# Fitting a nanobody to a Bacteroides leucine-rich repeat protein

The site on this leucine-rich repeat protein from Bacteroides acidifaciens posed a mixed chemical problem. Its loops and helices displayed valine, isoleucine and proline, which favor nonpolar neighbors, alongside glutamate and lysine, which are costly to bury without a polar partner.

The structures were computed, and every effect on binding was judged from a predicted interface rather than measured.

Target sequence: MPLGIFQQCQNLTTVTLGSDCESLSDYCFDGCPLQHIYVKAVIPPVCQSNTFSGTENIFADCMLHVPVESLPIYRNHPTWKQFQHIKMSEATGI

Starting nanobody: EVQLVESGGGLVEAGGSLRLSCVASGLGDRAVVQAWFRQVPGQEREFVSHIIVRNGRAYYADSVKGRFTISRDNAKNAMYLQMNELKPDDTAVYYCAALLRIRASASGGSYRWFWGQGTQVTVSS

A model of the two together, with the target as the first chain:
Amino acid sequence: MPLGIFQQCQNLTTVTLGSDCESLSDYCFDGCPLQHIYVKAVIPPVCQSNTFSGTENIFADCMLHVPVESLPIYRNHPTWKQFQHIKMSEATGI
Amino acid sequence: EVQLVESGGGLVEAGGSLRLSCVASGLGDRAVVQAWFRQVPGQEREFVSHIIVRNGRAYYADSVKGRFTISRDNAKNAMYLQMNELKPDDTAVYYCAALLRIRASASGGSYRWFWGQGTQVTVSS
Repeated sequence: MPLGIFQQCQNLTTVTLGSDCESLSDYCFDGCPLQHIYVKAVIPPVCQSNTFSGTENIFADCMLHVPVESLPIYRNHPTWKQFQHIKMSEATGI
Repeated sequence: EVQLVESGGGLVEAGGSLRLSCVASGLGDRAVVQAWFRQVPGQEREFVSHIIVRNGRAYYADSVKGRFTISRDNAKNAMYLQMNELKPDDTAVYYCAALLRIRASASGGSYRWFWGQGTQVTVSS
């Protein structure tokens, strides 16, 4: 399943982008009321100008979860840094 | 085993330029990001610039964008930071860093930052 193709998903509030996700297409979340995005990729996926278009208030309202080692990279990425809420993903260990 | 050695720091007048170098050993195929950070005593380490090893894309903190350029020379295992139009606010210890994959796994692996010892850059007015 190619990542970034979630357009018009009225019930989609949480999405996980796999560790091999390298890019997101324009409008891939259009119409999705996302509250949580989990990005497993250590390198931030490449975004297009309209990747997050059609997602009302996503940067203000959605929590972005990134790998702990990537936090400085996501916070300084021109697109991903726009998320007002970025936190480290919880470790999977016990 | 992993070593990162910075050089090229020094004293320079405002408006001047410096070129920092970082020579790395022990990275093998494991490095995914090479980066520059800087730190003023009493403050948190600040991101400056990074380059993605796989594709060569470079990214910059807003405070240095347009003045600093990161580059790599694969033949020399070297990374560089060209710093132009230096300001007193650029005064800091500059650290070369690399993000390495230390365990491969089906679920994504684990990663760790490795750091150099730092080189002092001082910009006088």

Residues are numbered sequentially along each chain, not by an antibody scheme. Each step changed the incumbent, the best nanobody so far, and was compared with it.

## Step 1: p.Leu99His/p.Ser110Lys

Under these changes, the predicted interface became far weaker. In the binder's CDR3, Leu99 had grazed target Val42, Glu69 and Ile73, while Ser110 had no stable contact. The variant could not be placed reliably. Polar histidine may have suited these largely nonpolar neighbors poorly, though the lysine could also have contributed.

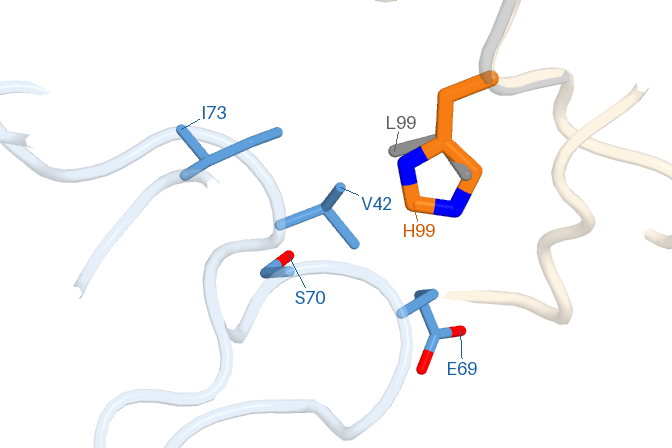
p.Leu99His is overlaid on the incumbent's pose near target Val42, Glu69 and Ile73, with the old side chain gray, the new one orange and target residues blue. The close-ups each come from a single predicted structure, whose polar contacts are dashed; the text goes by what most predictions agree on, which may be fewer bonds.

## Step 2: p.Tyr59Leu/p.Gly108Thr/p.Tyr111Gly

This variant was expected to bind far less tightly than the incumbent. The binder's CDR2 Tyr59 had rested on target His77 and Pro78. In CDR3, Gly108 had brushed target Ser19 and Tyr111 had covered target Val42. No dependable pose remained, plausibly because two broad packing rings were gone.

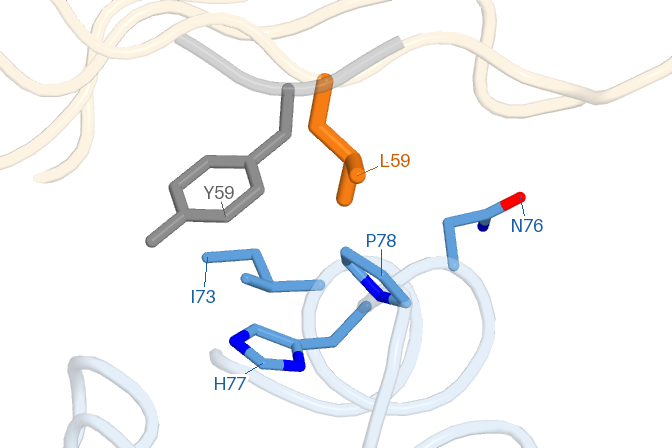
p.Tyr59Leu is shown with target Asn76, His77 and Pro78.

## Step 3: p.Tyr111His/p.Trp113Arg

With this pair, predicted binding was much poorer. Besides the Tyr111 contact, the binder had relied on CDR3 Trp113 to pack against target Ile73 and hydrogen-bond to the backbone of target Glu69. The variant's position was uncertain. Both replacements were more polar and probably covered nonpolar surface less well.

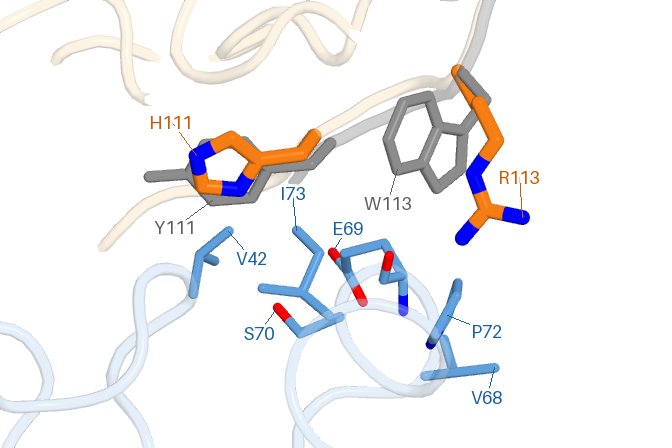
p.Tyr111His/p.Trp113Arg is overlaid on the incumbent's pose near target Val42, Glu69 and Ile73.

## Step 4: p.Ile52Arg/p.Arg57Glu/p.Tyr111Thr

These changes weakened the modelled interface greatly, leaving no trustworthy pose. In the binder's CDR2, Ile52 had packed against target Ile43 and Arg57 had skimmed target Val46. Putting a charge beside Ile43 may have been costly, as may trading the ring over target Val42 for a short threonine.

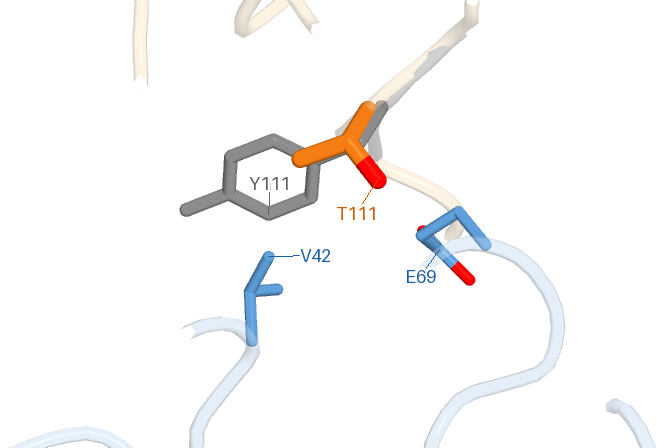
p.Tyr111Thr is overlaid on the incumbent's pose near target Val42 and Glu69.

## Step 5: p.Val32Pro/p.Ile52Val

This variant was predicted to bind more tightly and became the incumbent. The binder's CDR1 Pro32 and CDR2 Val52 both packed against target Ile43, as their predecessors had, and its Leu99 now settled onto target Val42. Compact nonpolar side chains may have allowed a closer fit, but neither change was tested alone.

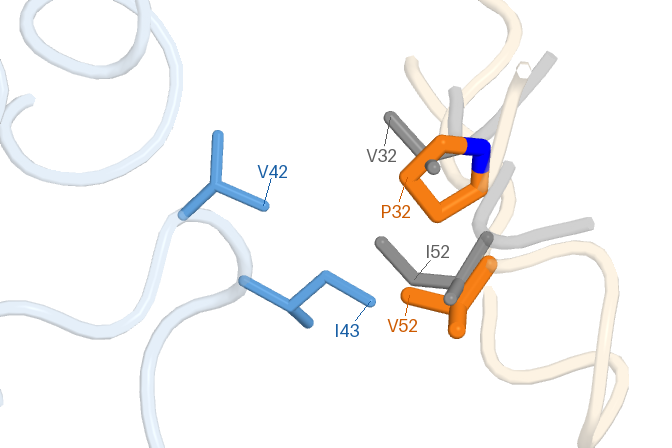
p.Val32Pro/p.Ile52Val is shown with target Val42 and Ile43.

## Step 6: p.Val33Ala/p.Asn55Asp

Binding was likely to be better with this pair, according to the prediction, and both changes were carried forward. The binder's CDR1 Val33 had been packing against target Ile43, whereas Ala33 only brushed Ile43 and Ile73. Its CDR2 position 55 had no lasting contact before or after. The contacts did not explain the gain.

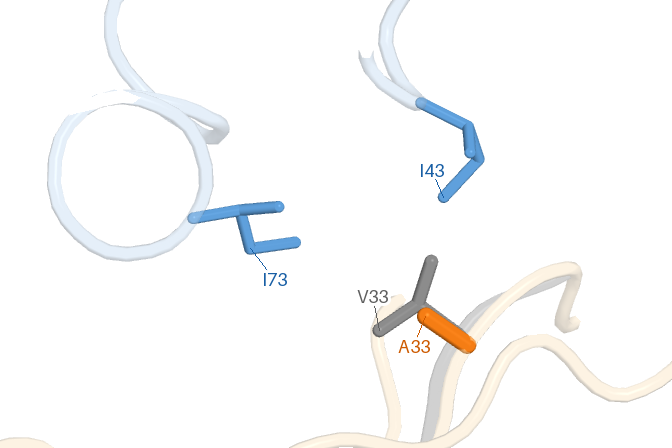
p.Val33Ala is shown with target Ile43 and Ile73.

## Step 7: p.Tyr59Glu/p.Tyr111Phe

Under these changes, the computed interface became weaker. The binder's Glu59 kept target Pro78 but lost His77, while its Phe111 kept target Val42 but lost the packing that Tyr111 had by then made with Glu69. Either loss could have mattered, since a glutamate offers no ring to lie against histidine and phenylalanine lacks tyrosine's hydroxyl tip.

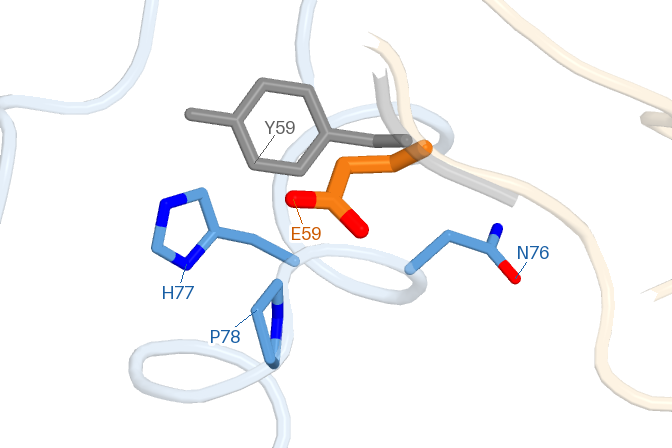
p.Tyr59Glu is shown with target Asn76, His77 and Pro78.

## Step 8: p.Leu99Val/p.Tyr111Ser

This variant was expected to bind much less tightly. The binder's Leu99 and Tyr111 had both pressed against target Val42 and Glu69. Shortening them together probably left that patch uncovered, and no reliable pose emerged.

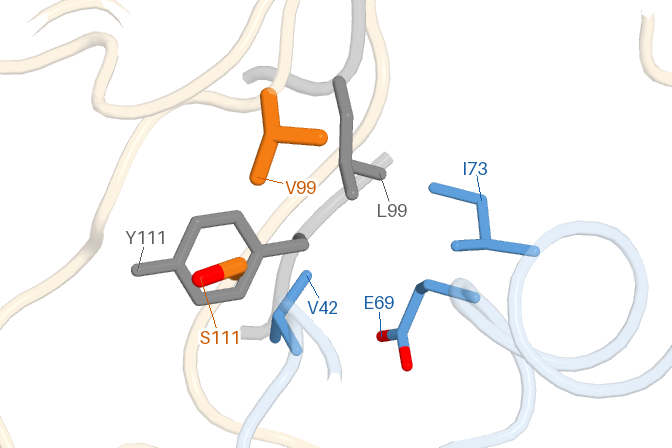
p.Leu99Val/p.Tyr111Ser is shown with target Val42, Glu69 and Ile73.

## Step 9: p.Arg54Asn/p.Leu99Asn

With these changes, predicted binding was far poorer and the pose was unresolved. The binder's CDR2 Arg54 had formed a salt bridge with target Glu22, which neutral asparagine could not reproduce. The other asparagine replaced leucine with a polar amide beside target Val42, a likely second penalty.

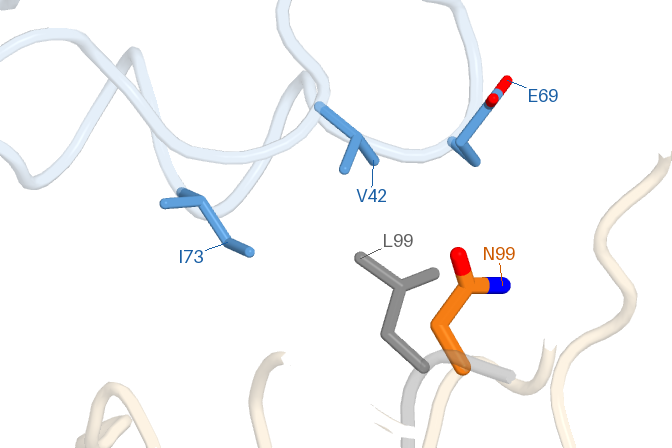
p.Leu99Asn is overlaid on the incumbent's pose near target Val42, Glu69 and Ile73.

## Step 10: p.Arg54Ile/p.Arg57Tyr/p.Gly108Phe

These changes made the modelled interface much weaker, with no convincing placement. The binder gave up the charge that paired Arg54 with target Glu22 and the Arg57 side chain that now lay on target Val46. It also gained bulk at Gly108, near target Ser19. The missing salt bridge was one plausible cause among three.

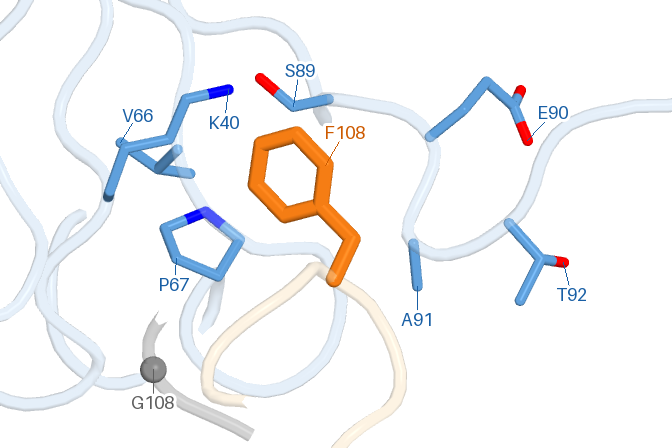
p.Gly108Phe is overlaid on the incumbent's pose among target residues including Lys40, Val66, Ala91 and Thr92.

## Step 11: p.Ser107Leu/p.Gly108Phe

This variant was predicted to bind less tightly. The binder's Ser107 and Gly108, both in CDR3, had lightly touched target Ser19. Leu107 found no steady partner and Phe108 only grazed target Ala91, so the added nonpolar bulk apparently bought little packing. The decline was milder than in step 10, suggesting that Phe108 alone had not caused that collapse.

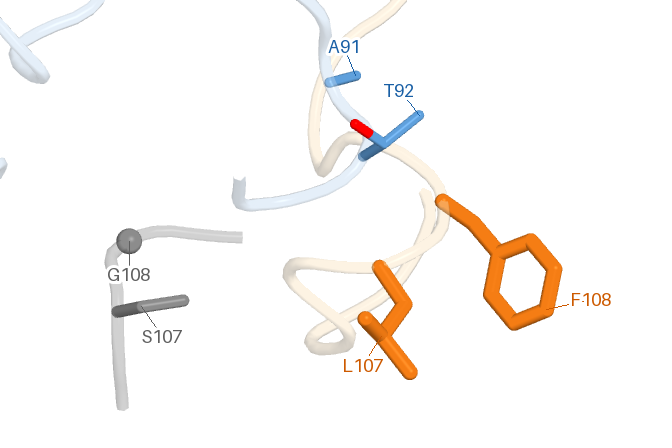
p.Ser107Leu/p.Gly108Phe is shown near target Ala91 and Thr92, with the old binder overlaid on the new pose.

## Step 12: p.Leu99Gly/p.Tyr111Trp

With this pair, computed binding was far poorer. The binder lost its leucine against target Val42 and Glu69 and carried a larger ring in place of the tyrosine on that same patch. No credible pose was found. Tryptophan either failed to compensate for the leucine or itself fitted badly.

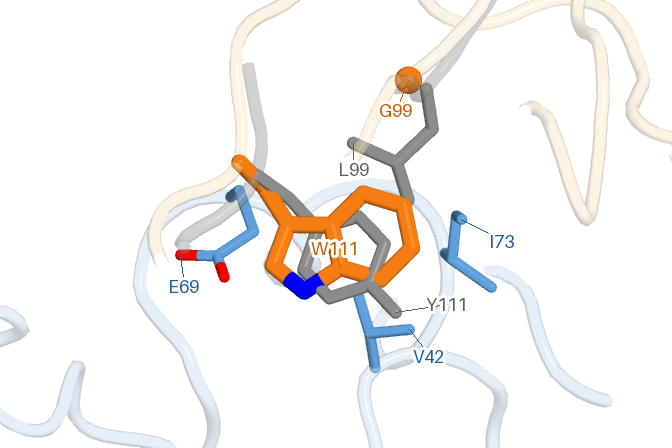
p.Leu99Gly/p.Tyr111Trp is overlaid on the incumbent's pose near target Val42, Glu69 and Ile73.

## Step 13: p.Pro32Val/p.Gln34Leu/p.His50Val

Under these changes, the predicted interface became stronger, and the variant became the incumbent. The binder's restored Val32 still packed against target Ile43, and its CDR1 position 34 stayed out of steady contact. In CDR2, Val50 took over from histidine against target Ile73, plausibly a better nonpolar match, although the credit could not be divided. The gain came despite the binder's Leu99 loosening from target Val42.

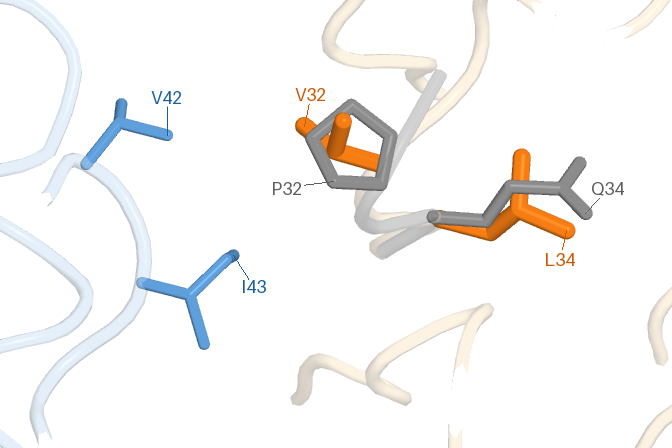
p.Pro32Val/p.Gln34Leu is shown with target Val42 and Ile43.

## Step 14: p.Arg57Ala/p.Gly109Ser/p.Ser110Arg

This variant was expected to bind about as tightly as the incumbent and was not kept. The binder lost the packing of Arg57 on target Val46 and the faint contacts of CDR3 positions 109 and 110 with target Thr92. Its Tyr59 gained a hydrogen bond to target His77. The lost contacts were perhaps minor, or the new bond offset them.

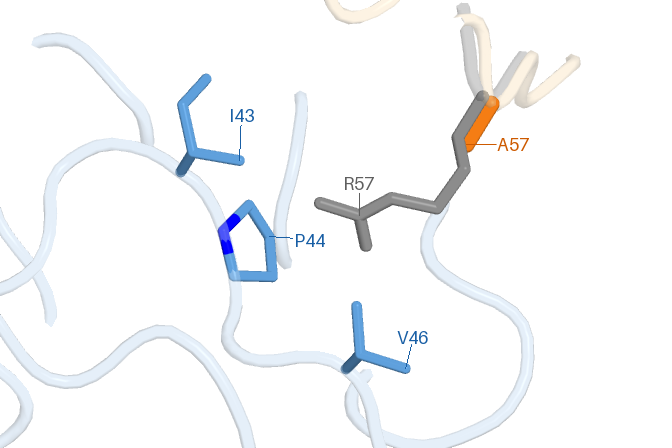
p.Arg57Ala is shown with target Ile43, Pro44 and Val46.

## Step 15: p.Arg54Leu/p.Tyr59Arg/p.Leu99Gln

With these changes, predicted binding was much poorer, and the variant had no dependable pose. The binder lost its salt bridge to target Glu22 and its ring on target His77 and Pro78, and gained an amide near target Val42 and Ile73. Any of these could have hurt.

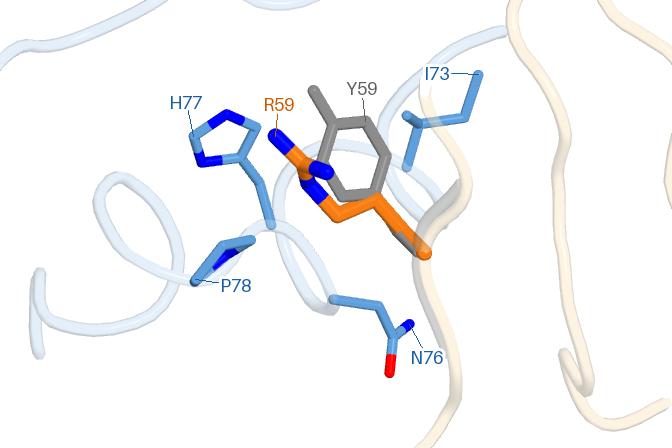
p.Tyr59Arg is overlaid on the incumbent's pose near target Asn76, His77 and Pro78.

## Step 16: p.Ser107Lys/p.Trp113His

This pair weakened the modelled interface greatly. The binder's His113 retained the hydrogen bond to the backbone of target Glu69 and packed against that residue, but no longer covered Ile73. Its Val32 also lost target Ile43, and Lys107 gave up serine's slight touch on target Ser19. The hydrogen bond alone seemed insufficient without tryptophan's broad nonpolar face.

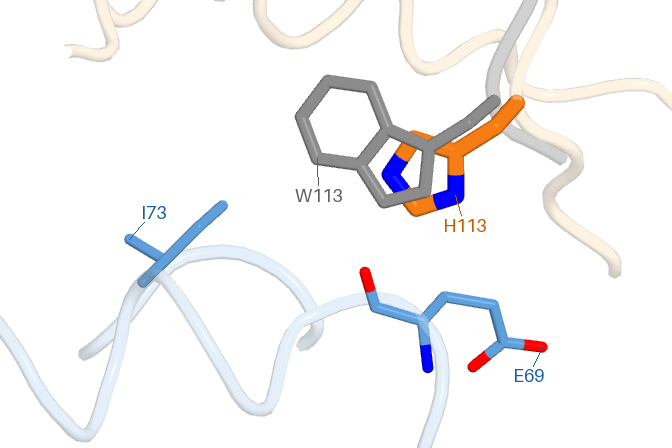
p.Trp113His is shown with target Glu69 and Ile73.

## Step 17: p.Ser107Thr/p.Gly109His/p.Tyr111Phe

This variant was predicted to bind about as tightly as the incumbent, which stayed in place. The binder's Thr107 and His109 lost marginal contacts with target Ser19 and Thr92, while Phe111 packed on target Val42 as tyrosine had. The hydroxyl thus looked dispensable here, which pointed toward Glu59 as the likelier problem in step 7, though the incumbent had since changed.

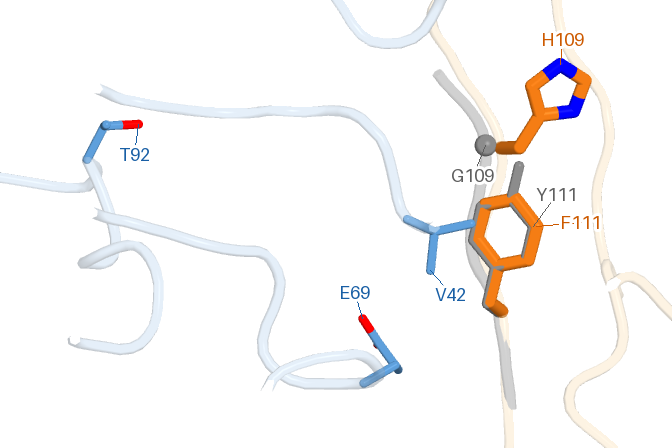
p.Gly109His/p.Tyr111Phe is shown with target Val42, Glu69 and Thr92.

## What the predictions favored

The best design came from step 13 and carried p.Val33Ala/p.Gln34Leu/p.His50Val/p.Ile52Val/p.Asn55Asp relative to the start. Its interface was modelled with confidence, and its predicted binding was far better than the starting nanobody's.

Final nanobody: EVQLVESGGGLVEAGGSLRLSCVASGLGDRAVALAWFRQVPGQEREFVSVIVVRDGRAYYADSVKGRFTISRDNAKNAMYLQMNELKPDDTAVYYCAALLRIRASASGGSYRWFWGQGTQVTVSS

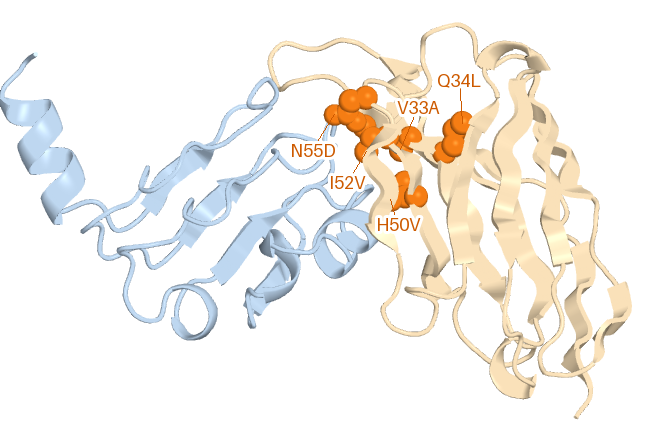
The final complex is shown with the target pale blue, the binder pale orange and side chains that differ from the start as orange spheres.

The predictions favored compact nonpolar side chains at binder positions 32, 50 and 52, against target Ile43 and Ile73. Around them, they favored rings: Tyr59 on target His77 and Pro78, tyrosine or phenylalanine at 111 on target Val42, and Trp113 covering target Ile73 while bonding to the Glu69 backbone. Binder Arg54 supplied the positive charge for target Glu22. The binder's framework added Phe37 and Phe47 around target Pro72 and Asn76, and Asp62 paired with target Lys81, though none of these three was varied.

Binder positions 57, 109 and 110 tolerated some substitution, whereas nonpolar bulk at 107 and 108 together was disfavored. Every variant that replaced Arg54, Leu99 or Trp113 fared far worse in the predictions, even though Leu99 often made only light contact. These replacements always came with other changes, so the cautious advice was to keep all three, and to avoid stripping the rings at 59 and 111 or placing charge against the target's nonpolar patch.